Client: What surface does this nanobody cover on its target, the endoribonuclease L-PSP/chorismate mutase-like protein from Ostreococcus tauri?

Consultant: It lies along a helix face that mixes charged and nonpolar side chains, and reaches onto neighbouring loops. All structures and outcomes here are computed, not measured, with each effect judged by comparing predicted interfaces.

Client: The target sequence is: MSTRAIERDGVDDPRMSQIVKHNGIAYFSGQVGASSDNVREQTIETLAKCDALLKRAGTDRSHLLTCMVWLKDIKDAPEFNEVYNAWIDKENKPTRACVQAELARPTLLVEVQFTAAIPE

The starting nanobody is: EVQLVESGGGLVQPGGSLRLSCAASGRTSDIVSSGWFRQAPGQEREFVALIVLSDGRTDYSDSAKGRFTISRDNAKNTVYLQMNSLKPEDTGVYFCAAAALSGSDGAYWGQGTQVTVSS

The two are predicted to dock like this:
Amino acid sequence: MSTRAIERDGVDDPRMSQIVKHNGIAYFSGQVGASSDNVREQTIETLAKCDALLKRAGTDRSHLLTCMVWLKDIKDAPEFNEVYNAWIDKENKPTRACVQAELARPTLLVEVQFTAAIPE
Amino acid sequence: EVQLVESGGGLVQPGGSLRLSCAASGRTSDIVSSGWFRQAPGQEREFVALIVLSDGRTDYSDSAKGRFTISRDNAKNTVYLQMNSLKPEDTGVYFCAAAALSGSDGAYWGQGTQVTVSS
């Protein structure tokens, strides 16, 4: 009888893992950019955190599979997209949903959650 | 736990220059970006500049563009703000902030350094 190993990293928060790896896929917790008061700067911070987690998981933007985007105000989508489109690997784009939602704190304007393949 | 310490503030005449430093200590490997914010008397804290530590990409507020430059020295865990062509409206307390993978909000703040631009 075999079991499939699940690897977890970034477990300091009692509620979640930052990274979970299973069956060649890395799953990431949603990321936010809490230090800034505007959507552009929050997006830059958020995507920088995603890059750091991708690297820590042994992967990169060329292996993204899925992307969920939550915006507090959907009217911010063009400004979010300006930063996102410059950041994404245009040859290896993930699937994406971009929707409006109330985020966990009133000052948060953007949250992004990815999954990625882990290269062999 | 990340601690940030700003330095380099002071009194300067209009048109002058100052260089602010933000030294980070503690779990600095968790820091992904750093930035500068300022707060003038009676106003809300406002964004000035940020830098992404991994690739050096920067962004600036409209008031900072062309006059201020953010830079980093990753070996020293230090971020700098070079402020040129200073104007009286740049007066305020300048705060360093760091975005990190850990922490409750993933952000850390310094105590601030005073910049005063006046004749």

Both are numbered sequentially, with no antibody numbering scheme. What does the binder mutation L50V do in CDR2?

Consultant: It scores below the starting design. L50 rests against E41 and I44 on the target helix, whereas valine only grazes E41. The shorter side chain probably lacks the reach.

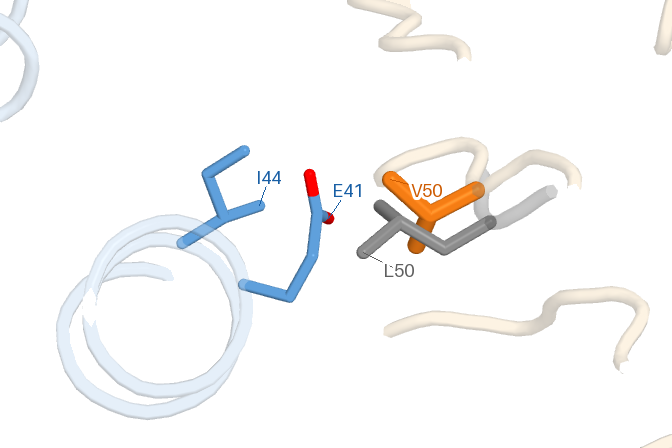
L50V near target E41 and I44, with the old side chain gray, the new one orange and target residues blue. Each close-up shows one of several predicted models, with close polar atoms joined by dashes; the text counts only contacts that most of the models share.

Client: And V32F, in CDR1?

Consultant: That scores far below the start. Binder V32 nestles against target A48 and K49, and with phenylalanine no reliable pose emerges. The ring may be too bulky for so close a fit.

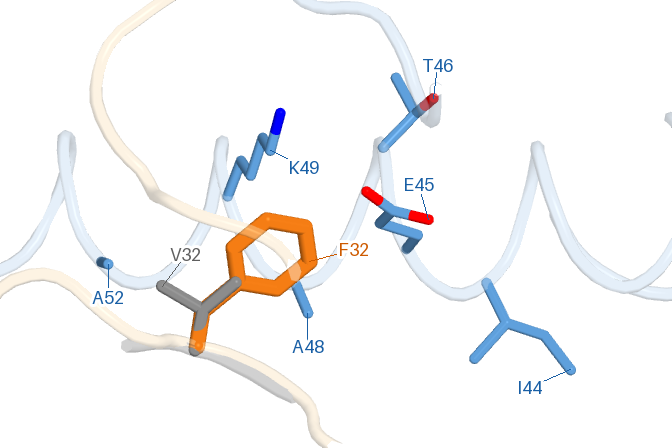
V32F laid onto the earlier pose, near target E45, A48 and K49.

Client: What about S33R, next door?

Consultant: It also lands far below. Binder S33 only brushes target E45. Arginine might seem a natural partner for that acid, but the pose becomes uncertain, so the contacts offer no explanation.

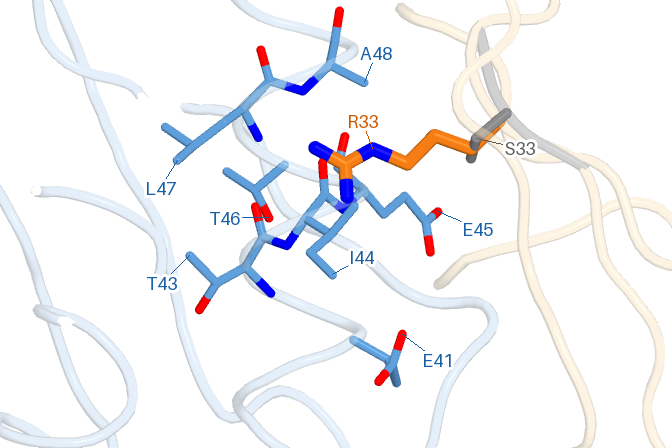
S33R laid onto the earlier pose, near target E41, I44 and E45.

Client: Suppose L50K and D59H in CDR2 are combined with L101A in CDR3.

Consultant: The variant scores far below the start, without a dependable pose. Besides L50, it replaces D59, which forms a salt bridge with target R40 and leans on I44, and L101, which covers target K49, A52 and L53. Any of these losses could matter.

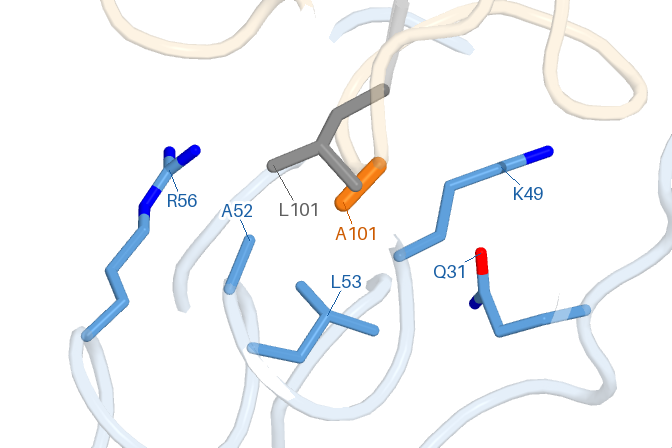
L101A near target K49, A52 and L53.

Client: How does A99I fare in CDR3?

Consultant: Far below the start. Binder A99 sits against target E45. Isoleucine touches both E45 and K49, but the pose shifts, suggesting that the larger side chain pushes the nanobody out of its fit.

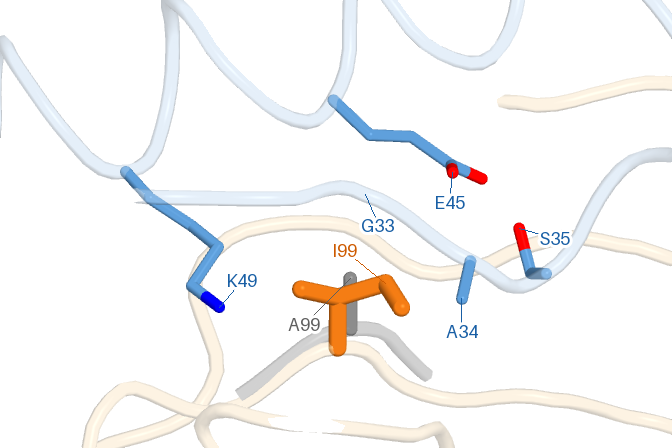
A99I near target E45 and K49.

Client: And L50K alone?

Consultant: By itself it scores far below the start, and the pose is unresolved. Target E41 offers lysine an opposite charge, but I44 is nonpolar and R40 is nearby. Taken with L50V, this suggests the position needs leucine's length and hydrophobicity.

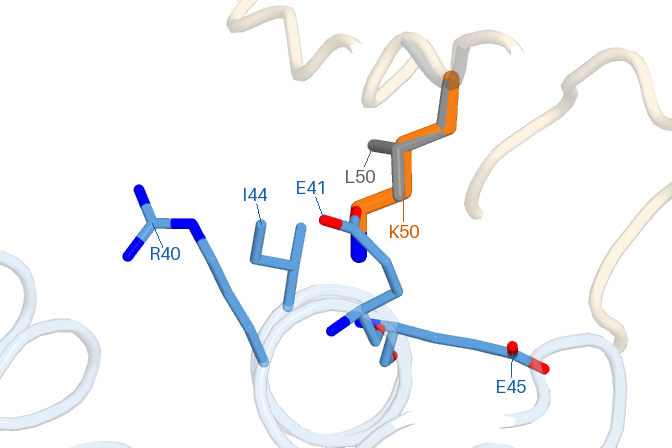
L50K laid onto the earlier pose, near target R40, E41 and I44.

Client: What about V32E and S33Q in CDR1, with L101R?

Consultant: Together they fall far below the start, with no trustworthy pose. Charges replace both nonpolar side chains flanking target K49, which plausibly spoils the packing, though no mutation is isolated.

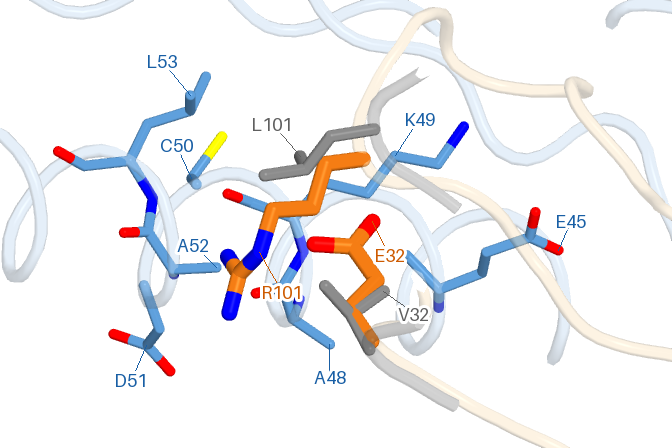
V32E and L101R laid onto the earlier pose, near target A48, K49, A52 and L53.

Client: Take R57K and D59P in CDR2, plus D105S in CDR3.

Consultant: This variant scores far below the start and has no settled pose. Binder R57 hardly reaches target W87, but D59 and D105 pair with target R40 and R105. Losing those charges may hurt, as may proline's backbone restraint.

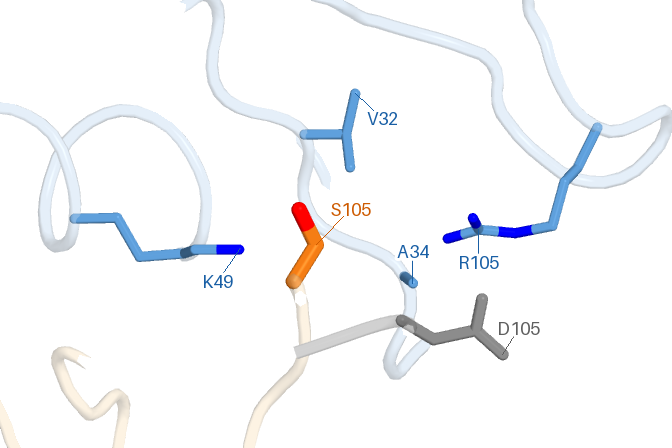
D105S near target A34 and R105.

Client: And D30E and S33E in CDR1, with D59Y?

Consultant: Far below the start again, with the placement uncertain. Binder D30 has no lasting contact here. The mutations put an acid near target E45 and remove the partner of R40, and either could contribute.

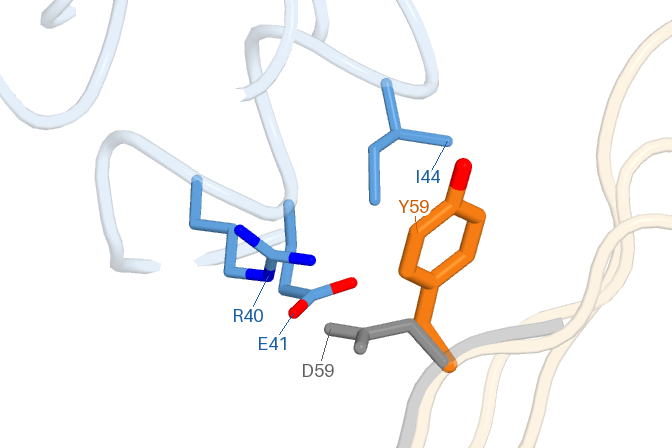
D59Y laid onto the earlier pose, near target R40, E41 and I44.

Client: What does A107P do in CDR3?

Consultant: It scores above the start and becomes the current lead. Alanine touches target S35, while proline lies against both A34 and S35. Its ring may suit this loop and stiffen CDR3. The gain comes even though framework W109 leaves S35 and framework E44 approaches the like-charged target D37.

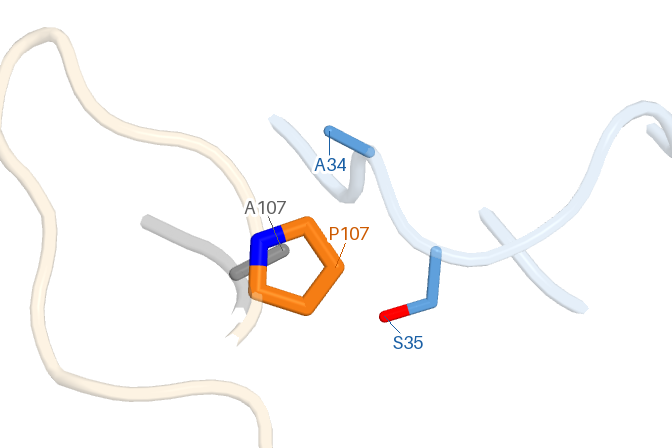
A107P near target A34 and S35.

Client: On that background, what about D59N, with L101K and S102P in CDR3?

Consultant: The result is far below the current lead, and no clear pose forms. Binder S102 has no regular partner, but the variant also neutralises D59 and puts lysine beside target K49. Their separate effects are unknown.

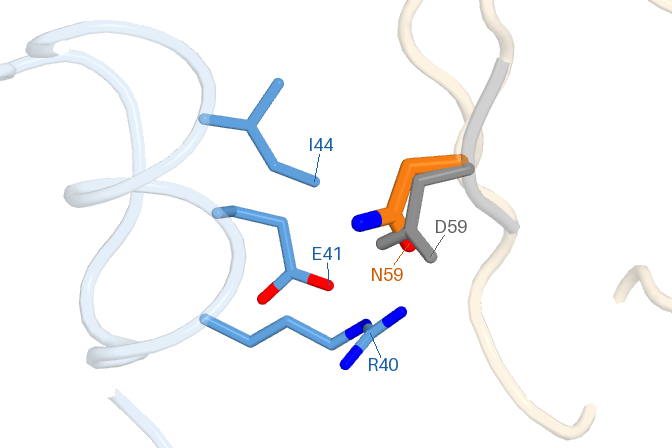
D59N laid onto the earlier pose, near target R40, E41 and I44.

Client: And S33T, with A100S and G103L in CDR3?

Consultant: This scores above the current lead and replaces it. Binder L103 reaches target M16 and Q18, where glycine had no stable contact. Position 100 goes from grazing target K49 to a backbone hydrogen bond with it, and binder L101 gains one to Q18. T33 lightly touches target E45 and A48. The wider CDR3 contact may be the reason, but credit belongs to the set.

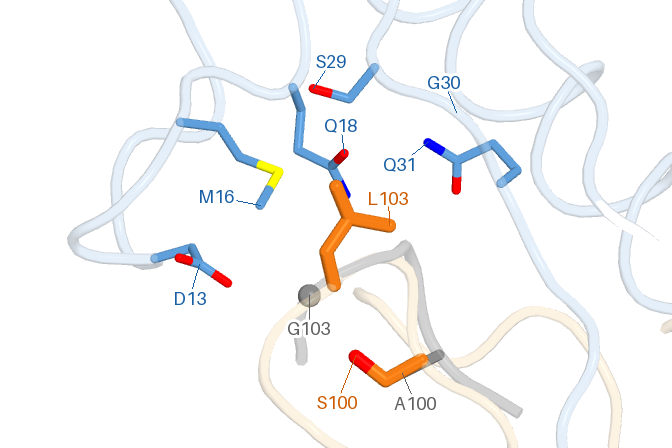
G103L and A100S near target M16, Q18 and Q31.

Client: How about L103Y with P107L?

Consultant: The pair scores below the current lead. Tyrosine leaves target M16 and Q18 and merely skims K49, while L107 still covers A34 and S35. Contacts form elsewhere, but binder L50 loses I44 and L101 loses its bond to Q18. Either mutation could drive that rearrangement.

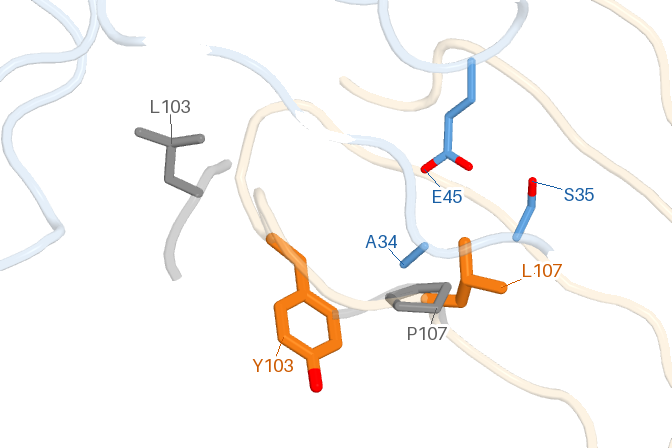
L103Y and P107L, with the old binder laid onto the new pose, near target A34, S35 and E45.

Client: What does L53V do in the binder's CDR2?

Consultant: It scores about level with the current lead and is not kept. Neither side chain holds a target contact. Binder V52, L101 and L103 loosen their contacts with A48, Q18 and M16 respectively, at no evident cost.

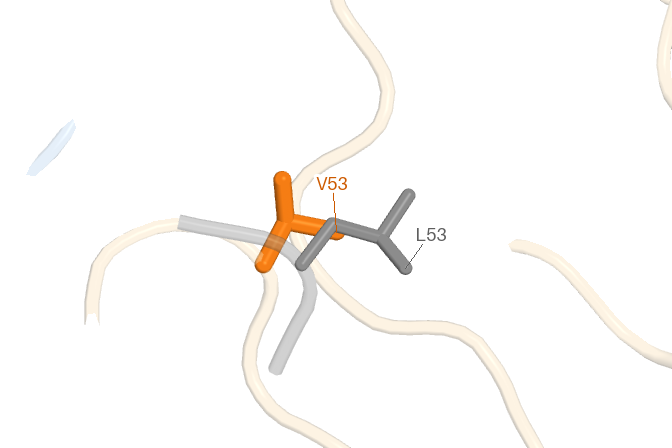
L53V, with no target residue close enough to be drawn.

Client: And L103N with S104Y, in CDR3?

Consultant: That variant scores above the current lead and takes its place. N103 gives up leucine's contacts, but position 104, previously unengaged, now lies against target M16, G30, Q31 and V32. The tyrosine also hydrogen-bonds to E111 and the G30 backbone. Binder D105 gains a salt bridge with target R15, though it nears the acidic D13. A ring with a polar tip suits this mixed pocket and probably explains the gain, although it is not tested alone.

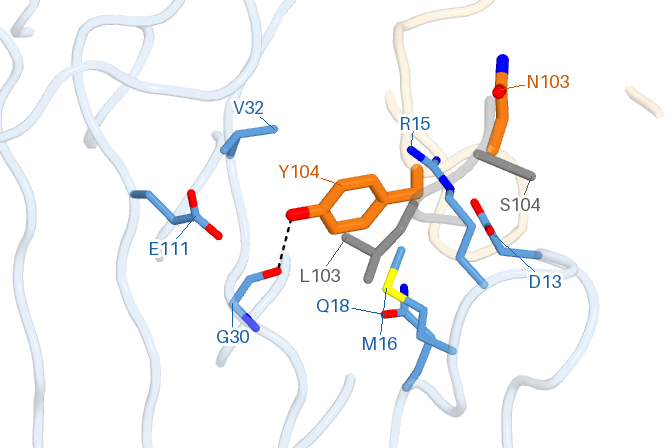
S104Y and L103N near target M16, G30, V32 and E111.

Client: What about V32N in the binder?

Consultant: It drops far below the current lead, leaving the pose in doubt. Asparagine is near valine's size but polar. Alongside V32F, this suggests that target A48 and K49 favor a partner both small and nonpolar.

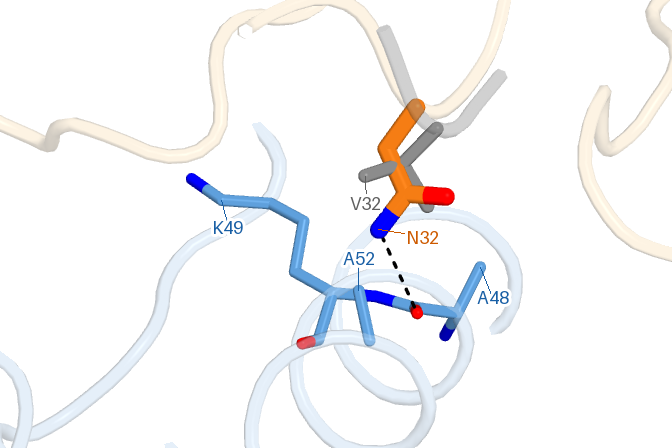
V32N near target A48, K49 and A52.

Client: Suppose T33R, D59T and Y104H come together.

Consultant: They score far below the current lead. Binder R33 forms salt bridges with target E41 and E45, but T59 loses I44, and framework F37 and F47 lose S36 and E41. H104 keeps M16 and the bond to G30 while losing Q31, V32 and E111. The new charge pairs apparently cannot offset the losses.

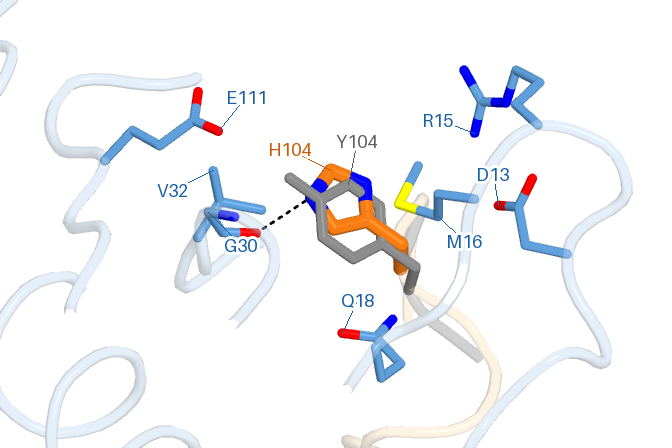
Y104H near target M16, G30, V32 and E111.

Client: And L101E with S102M?

Consultant: This one scores below the current lead. E101 still lies on target K49, A52 and L53 but loses the backbone bond to Q18. Position 102 goes from brushing target D12 to resting on Q18 and R56. Meanwhile, binder D30 loses a salt bridge it has formed with R56, and Y104 lets go of G30. These losses may outweigh the added contacts.

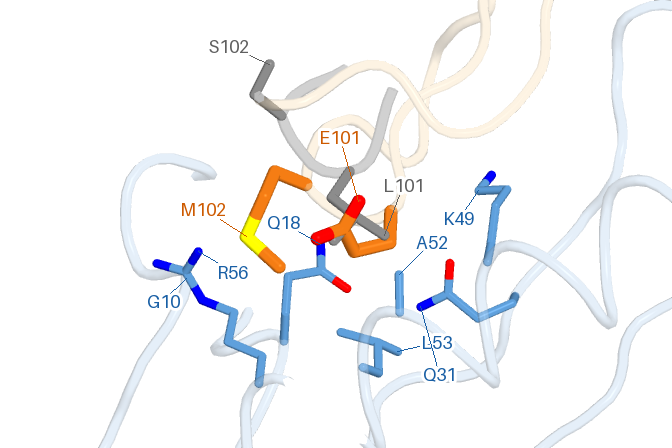
L101E and S102M near target Q18, K49, L53 and R56.

Client: What about L101S with D105Q?

Consultant: It comes out far below the current lead. Serine only skims the patch that leucine covers, and Q105 loses both the salt bridge to target R15 and the backbone bond to R105. Binder D30 and Y104 again lose R56 and G30. Packing and charge pairing weaken together, so neither mutation takes the blame alone.

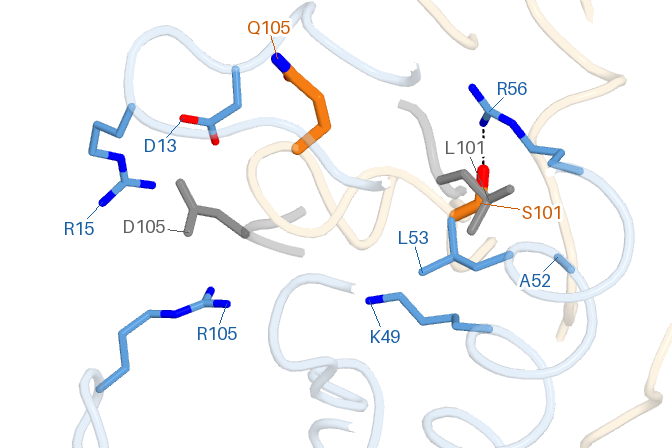
L101S and D105Q near target R15, K49, L53 and R105.

Client: Which design is best overall?

Consultant: The one carrying S33T, A100S, G103N, S104Y and A107P relative to the start. It scores far above the starting design with a confident predicted interface, though real binding is unknown.

Its sequence is: EVQLVESGGGLVQPGGSLRLSCAASGRTSDIVTSGWFRQAPGQEREFVALIVLSDGRTDYSDSAKGRFTISRDNAKNTVYLQMNSLKPEDTGVYFCAAASLSNYDGPYWGQGTQVTVSS

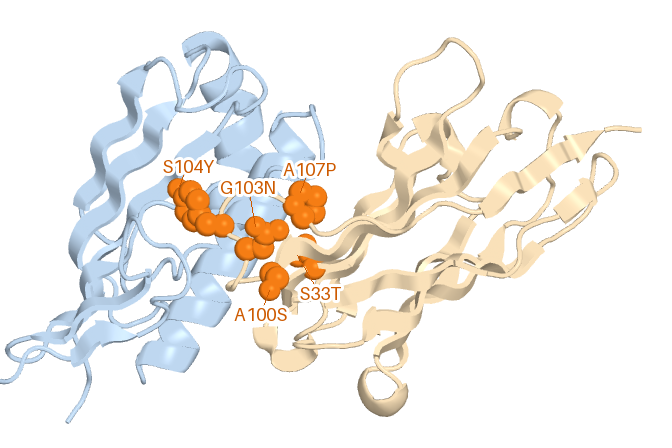
The final complex, with the target pale blue, the binder pale orange and side chains that differ from the start as orange spheres.

Client: So what does this target want from a binder?

Consultant: Along the helix, the predictions favor closely sized nonpolar side chains: binder V32 on A48 and K49, L50 on E41 and I44, and A99 on E45. L101 on K49, A52 and L53 also seems to matter, though it is only changed in combinations.

Beside the helix, they favor proline at binder 107 against target A34 and S35, and probably tyrosine at 104, reaching M16, G30 and E111. Binder D105 and D30 supply acids for target R15 and R56, while R27 pairs with D12. D59 looks worth keeping against I44, although its early bridge to R40 is absent from the final model.

They disfavor bulk at binder 32 and 99, polarity at 32, a shorter or positively charged side chain at 50, and arginine at 33. Despite the helix's many charges, the predictions reward a close fit there over added charge.